# Reading the interface between a minibinder and a Nocardia DUF4288 protein

Target, a DUF4288 domain-containing protein from Nocardia: MRLAYIAVVVFESTSDSPDYTTMYQEDFVLLYADSKDAARESALAAAREQECTYQNEQGESITLSLKGVIDVSPSLTDDLSTGGDLYSRHFRDYEAYQRMEPLLGENPL

Starting minibinder, 74 residues: SKMTVSEVVAAAESTLRRFVAENPDATKAQLSLIAKNLVFMYRIGDLGTKLSESEGAEVARRLKPVIKRILRER

A model of the two together, with the target as the first chain:
Amino acid sequence: MRLAYIAVVVFESTSDSPDYTTMYQEDFVLLYADSKDAARESALAAAREQECTYQNEQGESITLSLKGVIDVSPSLTDDLSTGGDLYSRHFRDYEAYQRMEPLLGENPL
Amino acid sequence: SKMTVSEVVAAAESTLRRFVAENPDATKAQLSLIAKNLVFMYRIGDLGTKLSESEGAEVARRLKPVIKRILRER
Repeated sequence: MRLAYIAVVVFESTSDSPDYTTMYQEDFVLLYADSKDAARESALAAAREQECTYQNEQGESITLSLKGVIDVSPSLTDDLSTGGDLYSRHFRDYEAYQRMEPLLGENPL
Repeated sequence: SKMTVSEVVAAAESTLRRFVAENPDATKAQLSLIAKNLVFMYRIGDLGTKLSESEGAEVARRLKPVIKRILRER
């Protein structure tokens, strides 16, 4: 039986250019699989296939590499057309969250 | 000077086409990852222009059909 899962995948973006600051990208990926383990393996395989090196518009060589599949959980909703929760995670240290989340703060973004 | 959304999309398309030319087995997933990386770099101003959130979202939206077209034409 195939169910919907949300995988949280993190990529690292690096360059040999001295002016480049390493950055990270967190993707929330919808997958359909027969089990949580199958969903995790699918997320990992897909992410490894995404890895690449490309040259950006300033001529910098950018390497995108997988840092990890952080979590895989069943989707909280199975019908996207009606809306609803997909993924939920709990934590206690809001100060740490504030330090890393550039979108935190109502105005302006 | 600040690039328009259309100019950013054109520049990003050029980068994606160069990647495909250099990587004949490039996948949609790889192009999507590169596109997201480029959009963020424009959002923070690291590619010579700083896009607003709404402009970045528009670039991202317009790059989806661009990626499909690049792969179809390969």

The target site consists mostly of strands. It offers nonpolar surface at F11, M23, C52, Y54 and L64, among polar and acidic residues such as S13, D27, Q50, E57 and E60. The binder meets it with helix 1, helix 2 and the loop after helix 2. All structures and outcomes here are computational predictions, judged at the interface rather than measured.

Each round mutates the baseline, the best binder so far, and its mutations carry forward only if it improves on that baseline.

## The strand around target Y54 and its neighbors

Q: Round 1 changes I to P at position 34 and L to F at position 38, both in helix 2. Both original residues lie against target Y54, and I34 also meets target C52. What happens?

A: Predicted affinity falls sharply, and the binder can no longer be placed reliably on the target. Proline probably disrupts the helix, although the bulky phenylalanine may contribute.

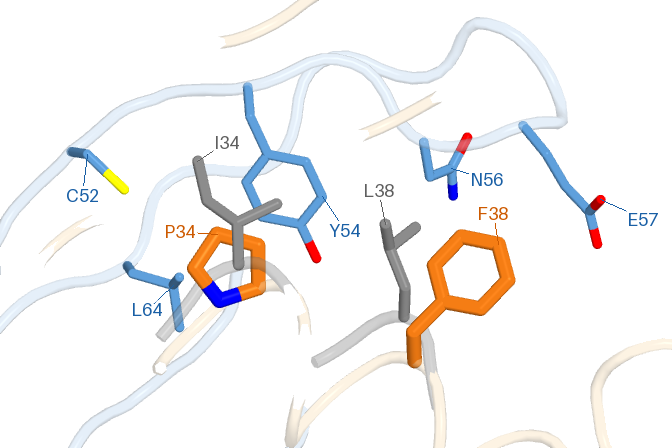
I to P at position 34 and L to F at position 38 near target C52 and Y54, with old side chains gray, new ones orange and target residues blue. Dashes in these pictures mark polar contacts in a single prediction; the text counts only contacts that most of the models share.

Q: Binder R18, in helix 1, hydrogen-bonds to the backbone of target Q55 and N56. What follows from R to Q at position 18?

A: Computed binding stays about level. The glutamine bonds to target Q55, apparently an even exchange.

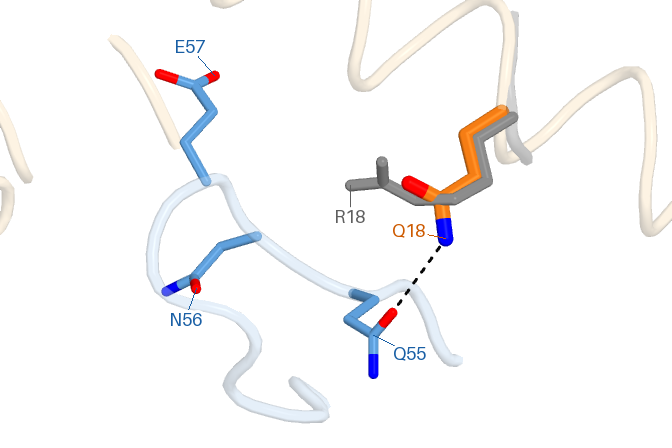
R to Q at position 18, beside target Q55 and N56.

Q: Round 3 pairs L to T at position 33 with L to R at position 47. In helix 2, L33 contacts target F11, Q50 and L64, while loop residue L47 contacts target N56 and Q58. How does the pair fare?

A: Computed binding goes down. T33 bonds to target Q50 and R47 forms a salt bridge with target E60, but position 33 loses target F11, and binder T15 loses target Y54 and E57. The lost contacts seem to outweigh the new ones.

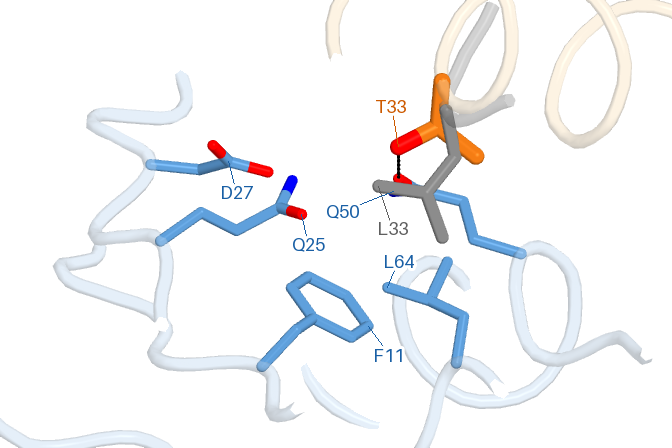
L to T at position 33, with target F11, Q50 and L64.

Q: What about L to F at position 47 alone, where the leucine rests on target N56 and Q58?

A: Predicted affinity hardly moves. The ring touches the same partners, so extra nonpolar bulk appears to offer little beside these polar residues.

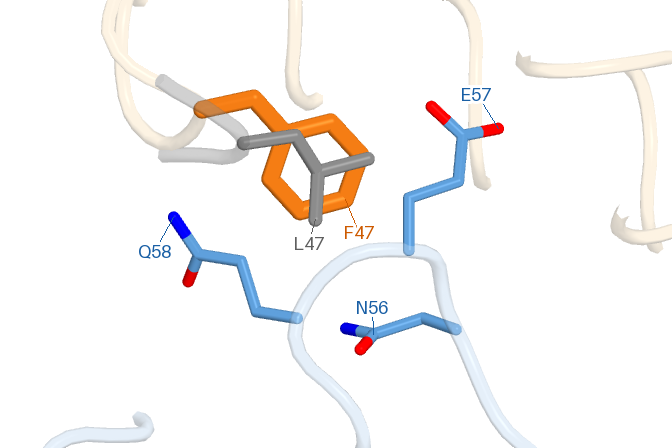
L to F at position 47, near target N56 and Q58.

## Helix 2 across the target's strands

Q: Round 5 changes T to V at position 15, L to R at position 33 and N to H at position 37. In helix 1, T15 touches target Y54 and bonds to target E57. L33 covers target F11, Q50 and L64, and N37 bonds to target S13 and Y54. What is the result?

A: Predicted affinity rises, and this becomes the baseline. V15 gives up the hydrogen bond but fits against target Y54, N56 and E57. R33 keeps the leucine's packing, bonds to target Q25 and Q50, and forms a salt bridge with target D27. H37 retains the asparagine's bonds and adds target Y20. Each could help, and the round cannot divide the credit.

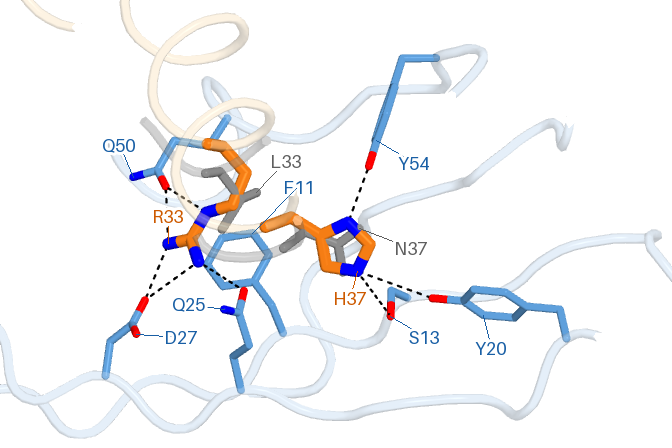
N to H at position 37 and L to R at position 33, among target F11, S13, Y20 and D27.

Q: Binder R43, in helix 2, has no consistent target partner. Does R to Y at position 43 matter?

A: Computed binding is essentially unchanged, probably because tyrosine finds no lasting contact either.

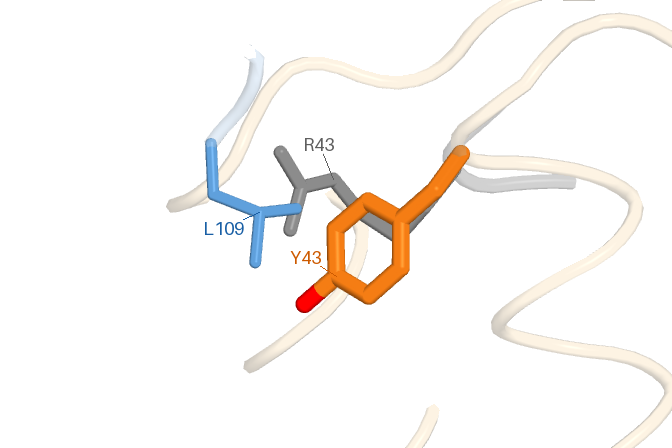
R to Y at position 43, with target L109.

Q: Round 7 makes F to Y at position 19, N to L at position 23 and R to Q at position 33. F19 lies along target C52, T53 and Y54, loop residue N23 grazes target T53, and R33 spans target F11, Q25, D27, Q50 and L64. Which way does the prediction go?

A: Computed binding goes down. Y19 keeps the same partners and L23 has none. Q33 still meets target Q25 and Q50 but loses target F11, D27 and L64, making it the likeliest cause, though not an isolated one.

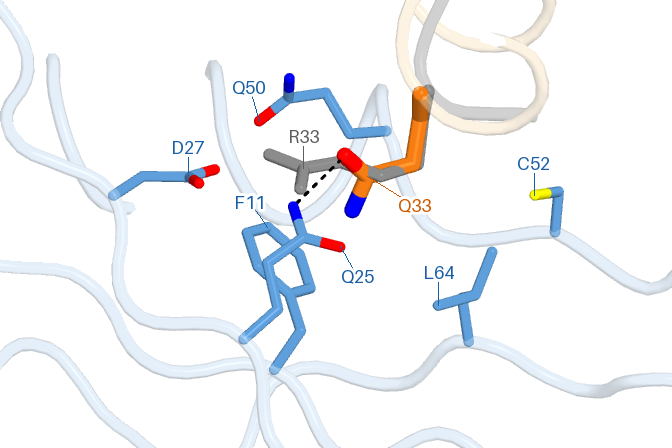
R to Q at position 33, with target F11, Q25, D27 and Q50.

Q: Round 8 alters helix 2 with A to K at position 29, Q to A at position 30 and M to W at position 41. A29 sits against target E49 and Q50. Q30 touches target Q50 and C52 and bonds to the backbone of target E51, while M41 meets target M23. What happens?

A: Predicted affinity falls steeply. K29 gains a salt bridge to target E49 and W41 reaches target Y20, but A30 keeps only faint contact. Losing the glutamine's bond and packing is a plausible cause, though either larger side chain could also fit poorly.

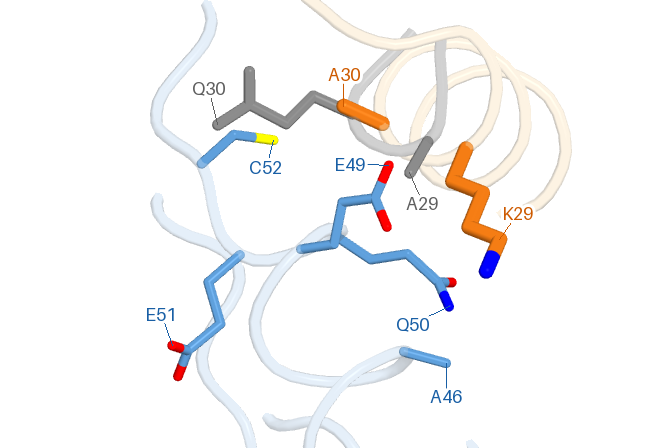
A to K at position 29 and Q to A at position 30, beside target E49, Q50 and E51.

## Helix 1 and its partners in helix 2

Q: Round 9 combines V to A at position 15, K to E at position 36 and F to M at position 40. V15 contacts target Y54, N56 and E57, K36 pairs with target D27, and F40 leans on target M23. What is the effect?

A: Computed binding goes down. A15 merely brushes target Q55, E36 trades the salt bridge for a bond to target Q25, and M40 keeps target M23. Binder R33 also loses some packing. Thinner packing and an acid near target D27 may both cost something.

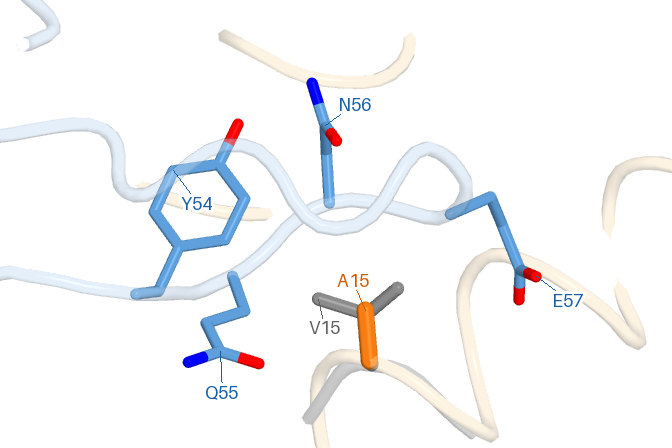
V to A at position 15, with target Y54 through E57.

Q: Round 10 makes S to G at position 14, R to M at position 33 and R to Q at position 62, in helices 1, 2 and 3 respectively. Only R33 engages the target, through packing, hydrogen bonds and its salt bridge to target D27. How does this compare?

A: Predicted affinity holds roughly steady, so the baseline keeps R33. Methionine loses the polar bonds but still lies against target F11 and Q50. Reaching F11, which threonine and glutamine fail to do, may matter more here than charge.

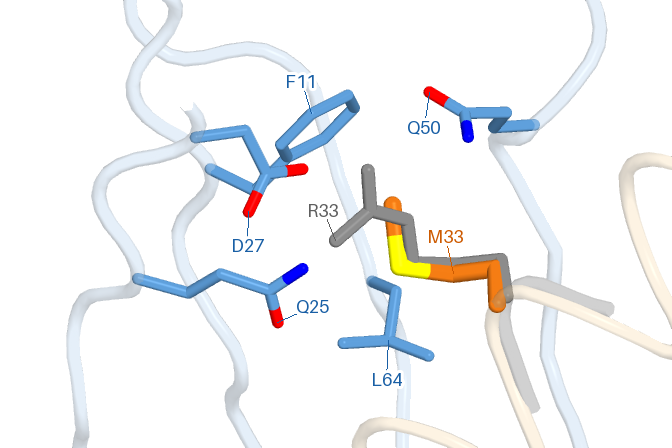
R to M at position 33, near target F11, D27 and Q50.

Q: In helix 1, V15 rests on target Y54, N56 and E57, while E22 has no regular partner. What comes of V to E at position 15 with E to Q at position 22?

A: Predicted affinity falls. E15 loses target Y54 and brings a negative charge close to target E57, and binder H37 loses its bond to target Y20. Q22 only skims target Q55, so repulsion and lost packing at position 15 are the likelier explanation.

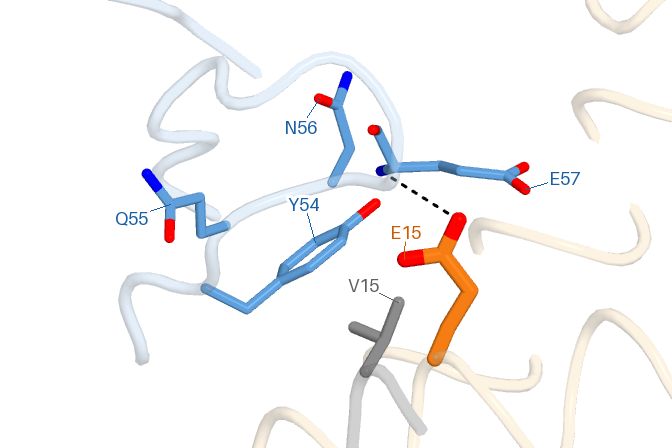
V to E at position 15, beside target Y54 and E57.

Q: Binder A11, in helix 1, lightly touches target E57. What does A to S at position 11 do?

A: Computed binding barely shifts, and alanine stays. The serine bonds to target E57, but this may only repay the cost of displacing water.

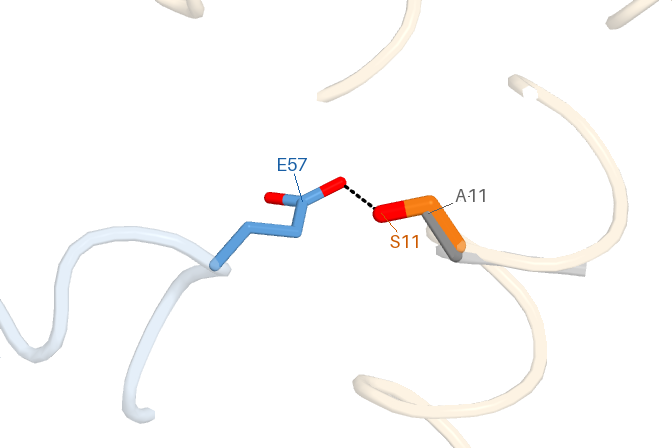
A to S at position 11, with target E57.

Q: In this baseline, binder R18 lies against target Q55. How does R to K at position 18 fare?

A: There is little change in predicted affinity. Lysine keeps that contact and adds a hydrogen bond to it. Together with round 2, this suggests the position accepts various long polar side chains.

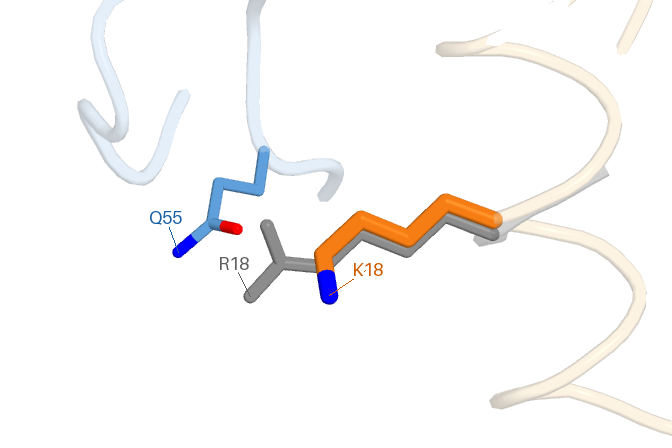
R to K at position 18, with target Q55.

## Helix 2 and its flanking loops

Q: Binder L38 rests against target Y54. What follows from L to Q at position 38?

A: Computed binding goes up, and Q38 joins the baseline. Glutamine preserves the packing while hydrogen-bonding to target Y54 and E57. This lone mutation earns the credit, probably because its amide satisfies polar groups that leucine cannot.

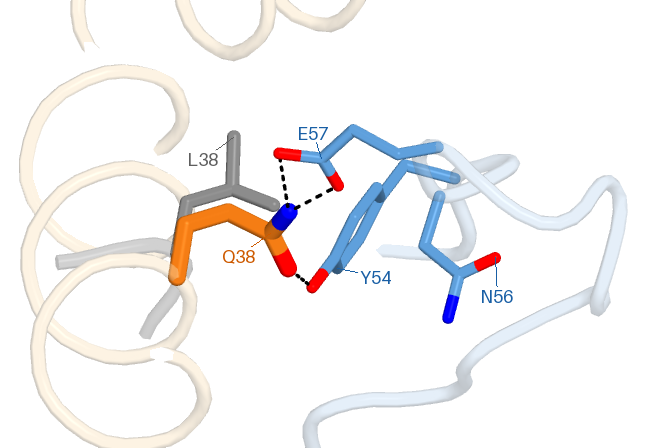
L to Q at position 38, near target Y54 and E57.

Q: Round 15 changes M to L at position 41 and L to Y at position 47. M41 touches target M23, and L47 touches target Q58. What is the outcome?

A: Predicted affinity falls a long way. Both new residues keep those partners, so their own contacts do not explain it. Nearby, binder Q38 loses its bond to target E57 and binder Y42 stops packing there, which suggests an indirect disturbance.

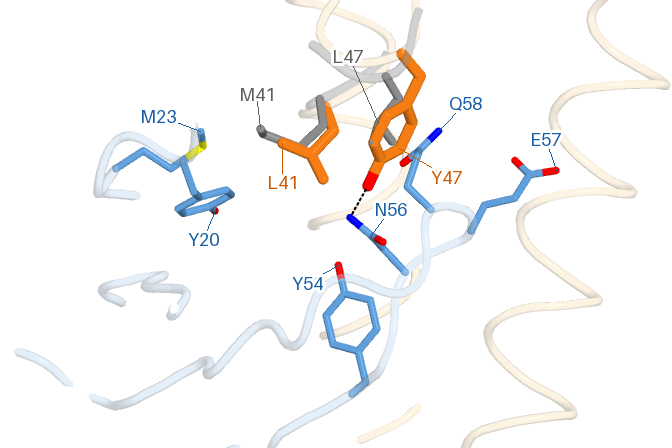
L to Y at position 47 and M to L at position 41, with target M23, E57 and Q58.

Q: Loop residue T27 grazes target E49, and A29 sits against target E49 and Q50. What about T to H at position 27 with A to Y at position 29?

A: Computed binding goes down. H27 remains marginal, and Y29 makes only glancing contact where alanine fits closely. The ring may be too large for that space, although it is not tested alone.

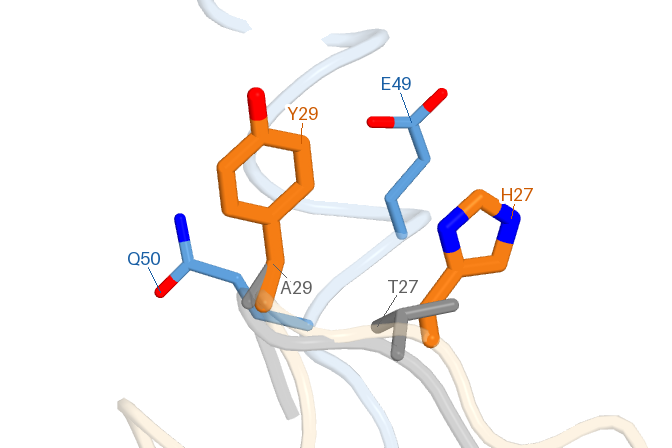
A to Y at position 29 and T to H at position 27, beside target E49 and Q50.

Q: Round 17 pairs A to S at position 11 with D to R at position 46. A11 just reaches target E57, and loop residue D46 just reaches target Q58. What happens?

A: Predicted affinity rises, and both mutations enter the baseline. R46 bonds to target Q58 and forms a salt bridge with target E60, while binder I44 gains contact with target M23. S11 only brushes target E57 and makes little difference alone in round 12, so the charge reversal probably drives the gain.

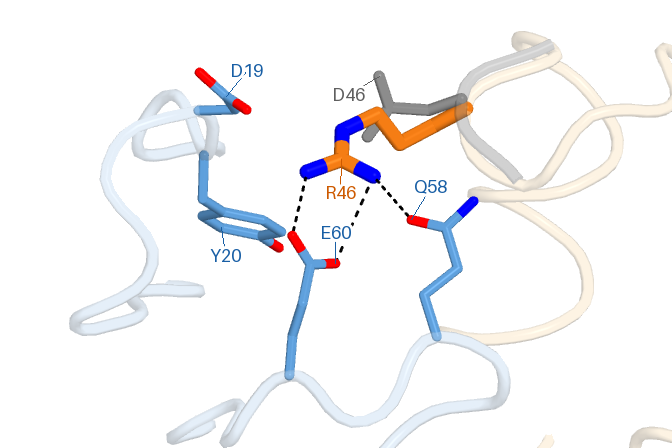
D to R at position 46, near target Q58 and E60.

Q: Binder Y42 packs against and bonds to target E57, while R46 engages target Q58 and E60. What results from Y to A at position 42 with R to Q at position 46?

A: Computed binding goes down. Neither replacement holds a target contact, and binder Q38 loses its packing on target Y54 and its bond to target E57. A new bond from binder S11 to that glutamate apparently cannot compensate.

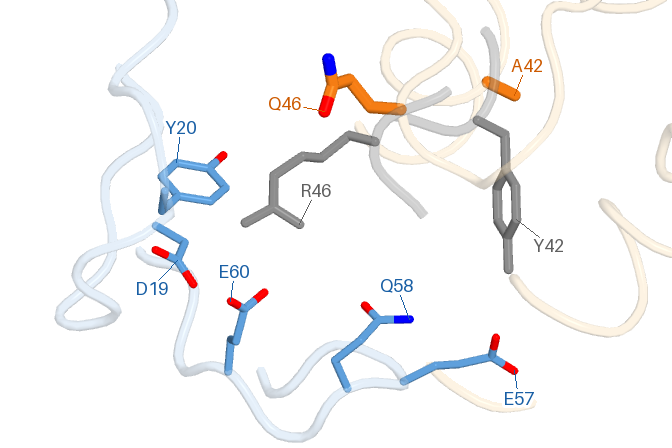
R to Q at position 46 and Y to A at position 42, with target E57, Q58 and E60.

## The whole interface

The best design comes from round 17, with predicted affinity far above the start. It carries S11, V15, R33, H37, Q38 and R46.

Its sequence: SKMTVSEVVASAESVLRRFVAENPDATKAQLSRIAKHQVFMYRIGRLGTKLSESEGAEVARRLKPVIKRILRER

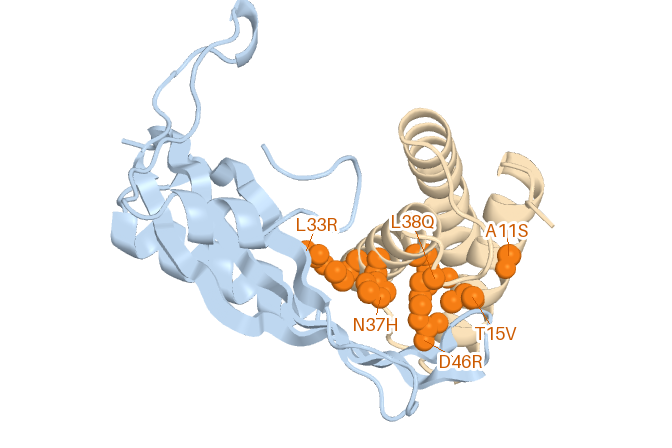
The final complex, with the target pale blue, the binder pale orange and side chains that differ from the start as orange spheres.

The predictions favor a binder that keeps its packing while adding polar bonds. Around target Y54, that means nonpolar V15, F19 and I34, plus Q38, the clearest single gain, which joins Y42 in bonding to target E57. Position 33 suits a long side chain that reaches target F11, such as arginine or methionine, and H37 supplies bonds to target S13 and Y20.

At one end of helix 2, the favored design has a small residue at position 29 and glutamine at position 30. At the other, nonpolar F40, M41 and I44 cover target M23. Positive charges at positions 36 and 46 complement target D27 and E60, while positions 11, 18 and 43 tolerate the alternatives tried.

Many of these preferences are inferred from combined mutations. With that caution, the predictions argue against proline within helix 2, acids facing target D27 or E57, bulk at position 29, and trimming positions 15, 30 or 42 to alanine. They also give little reason to buy a new hydrogen bond or salt bridge at the cost of existing packing.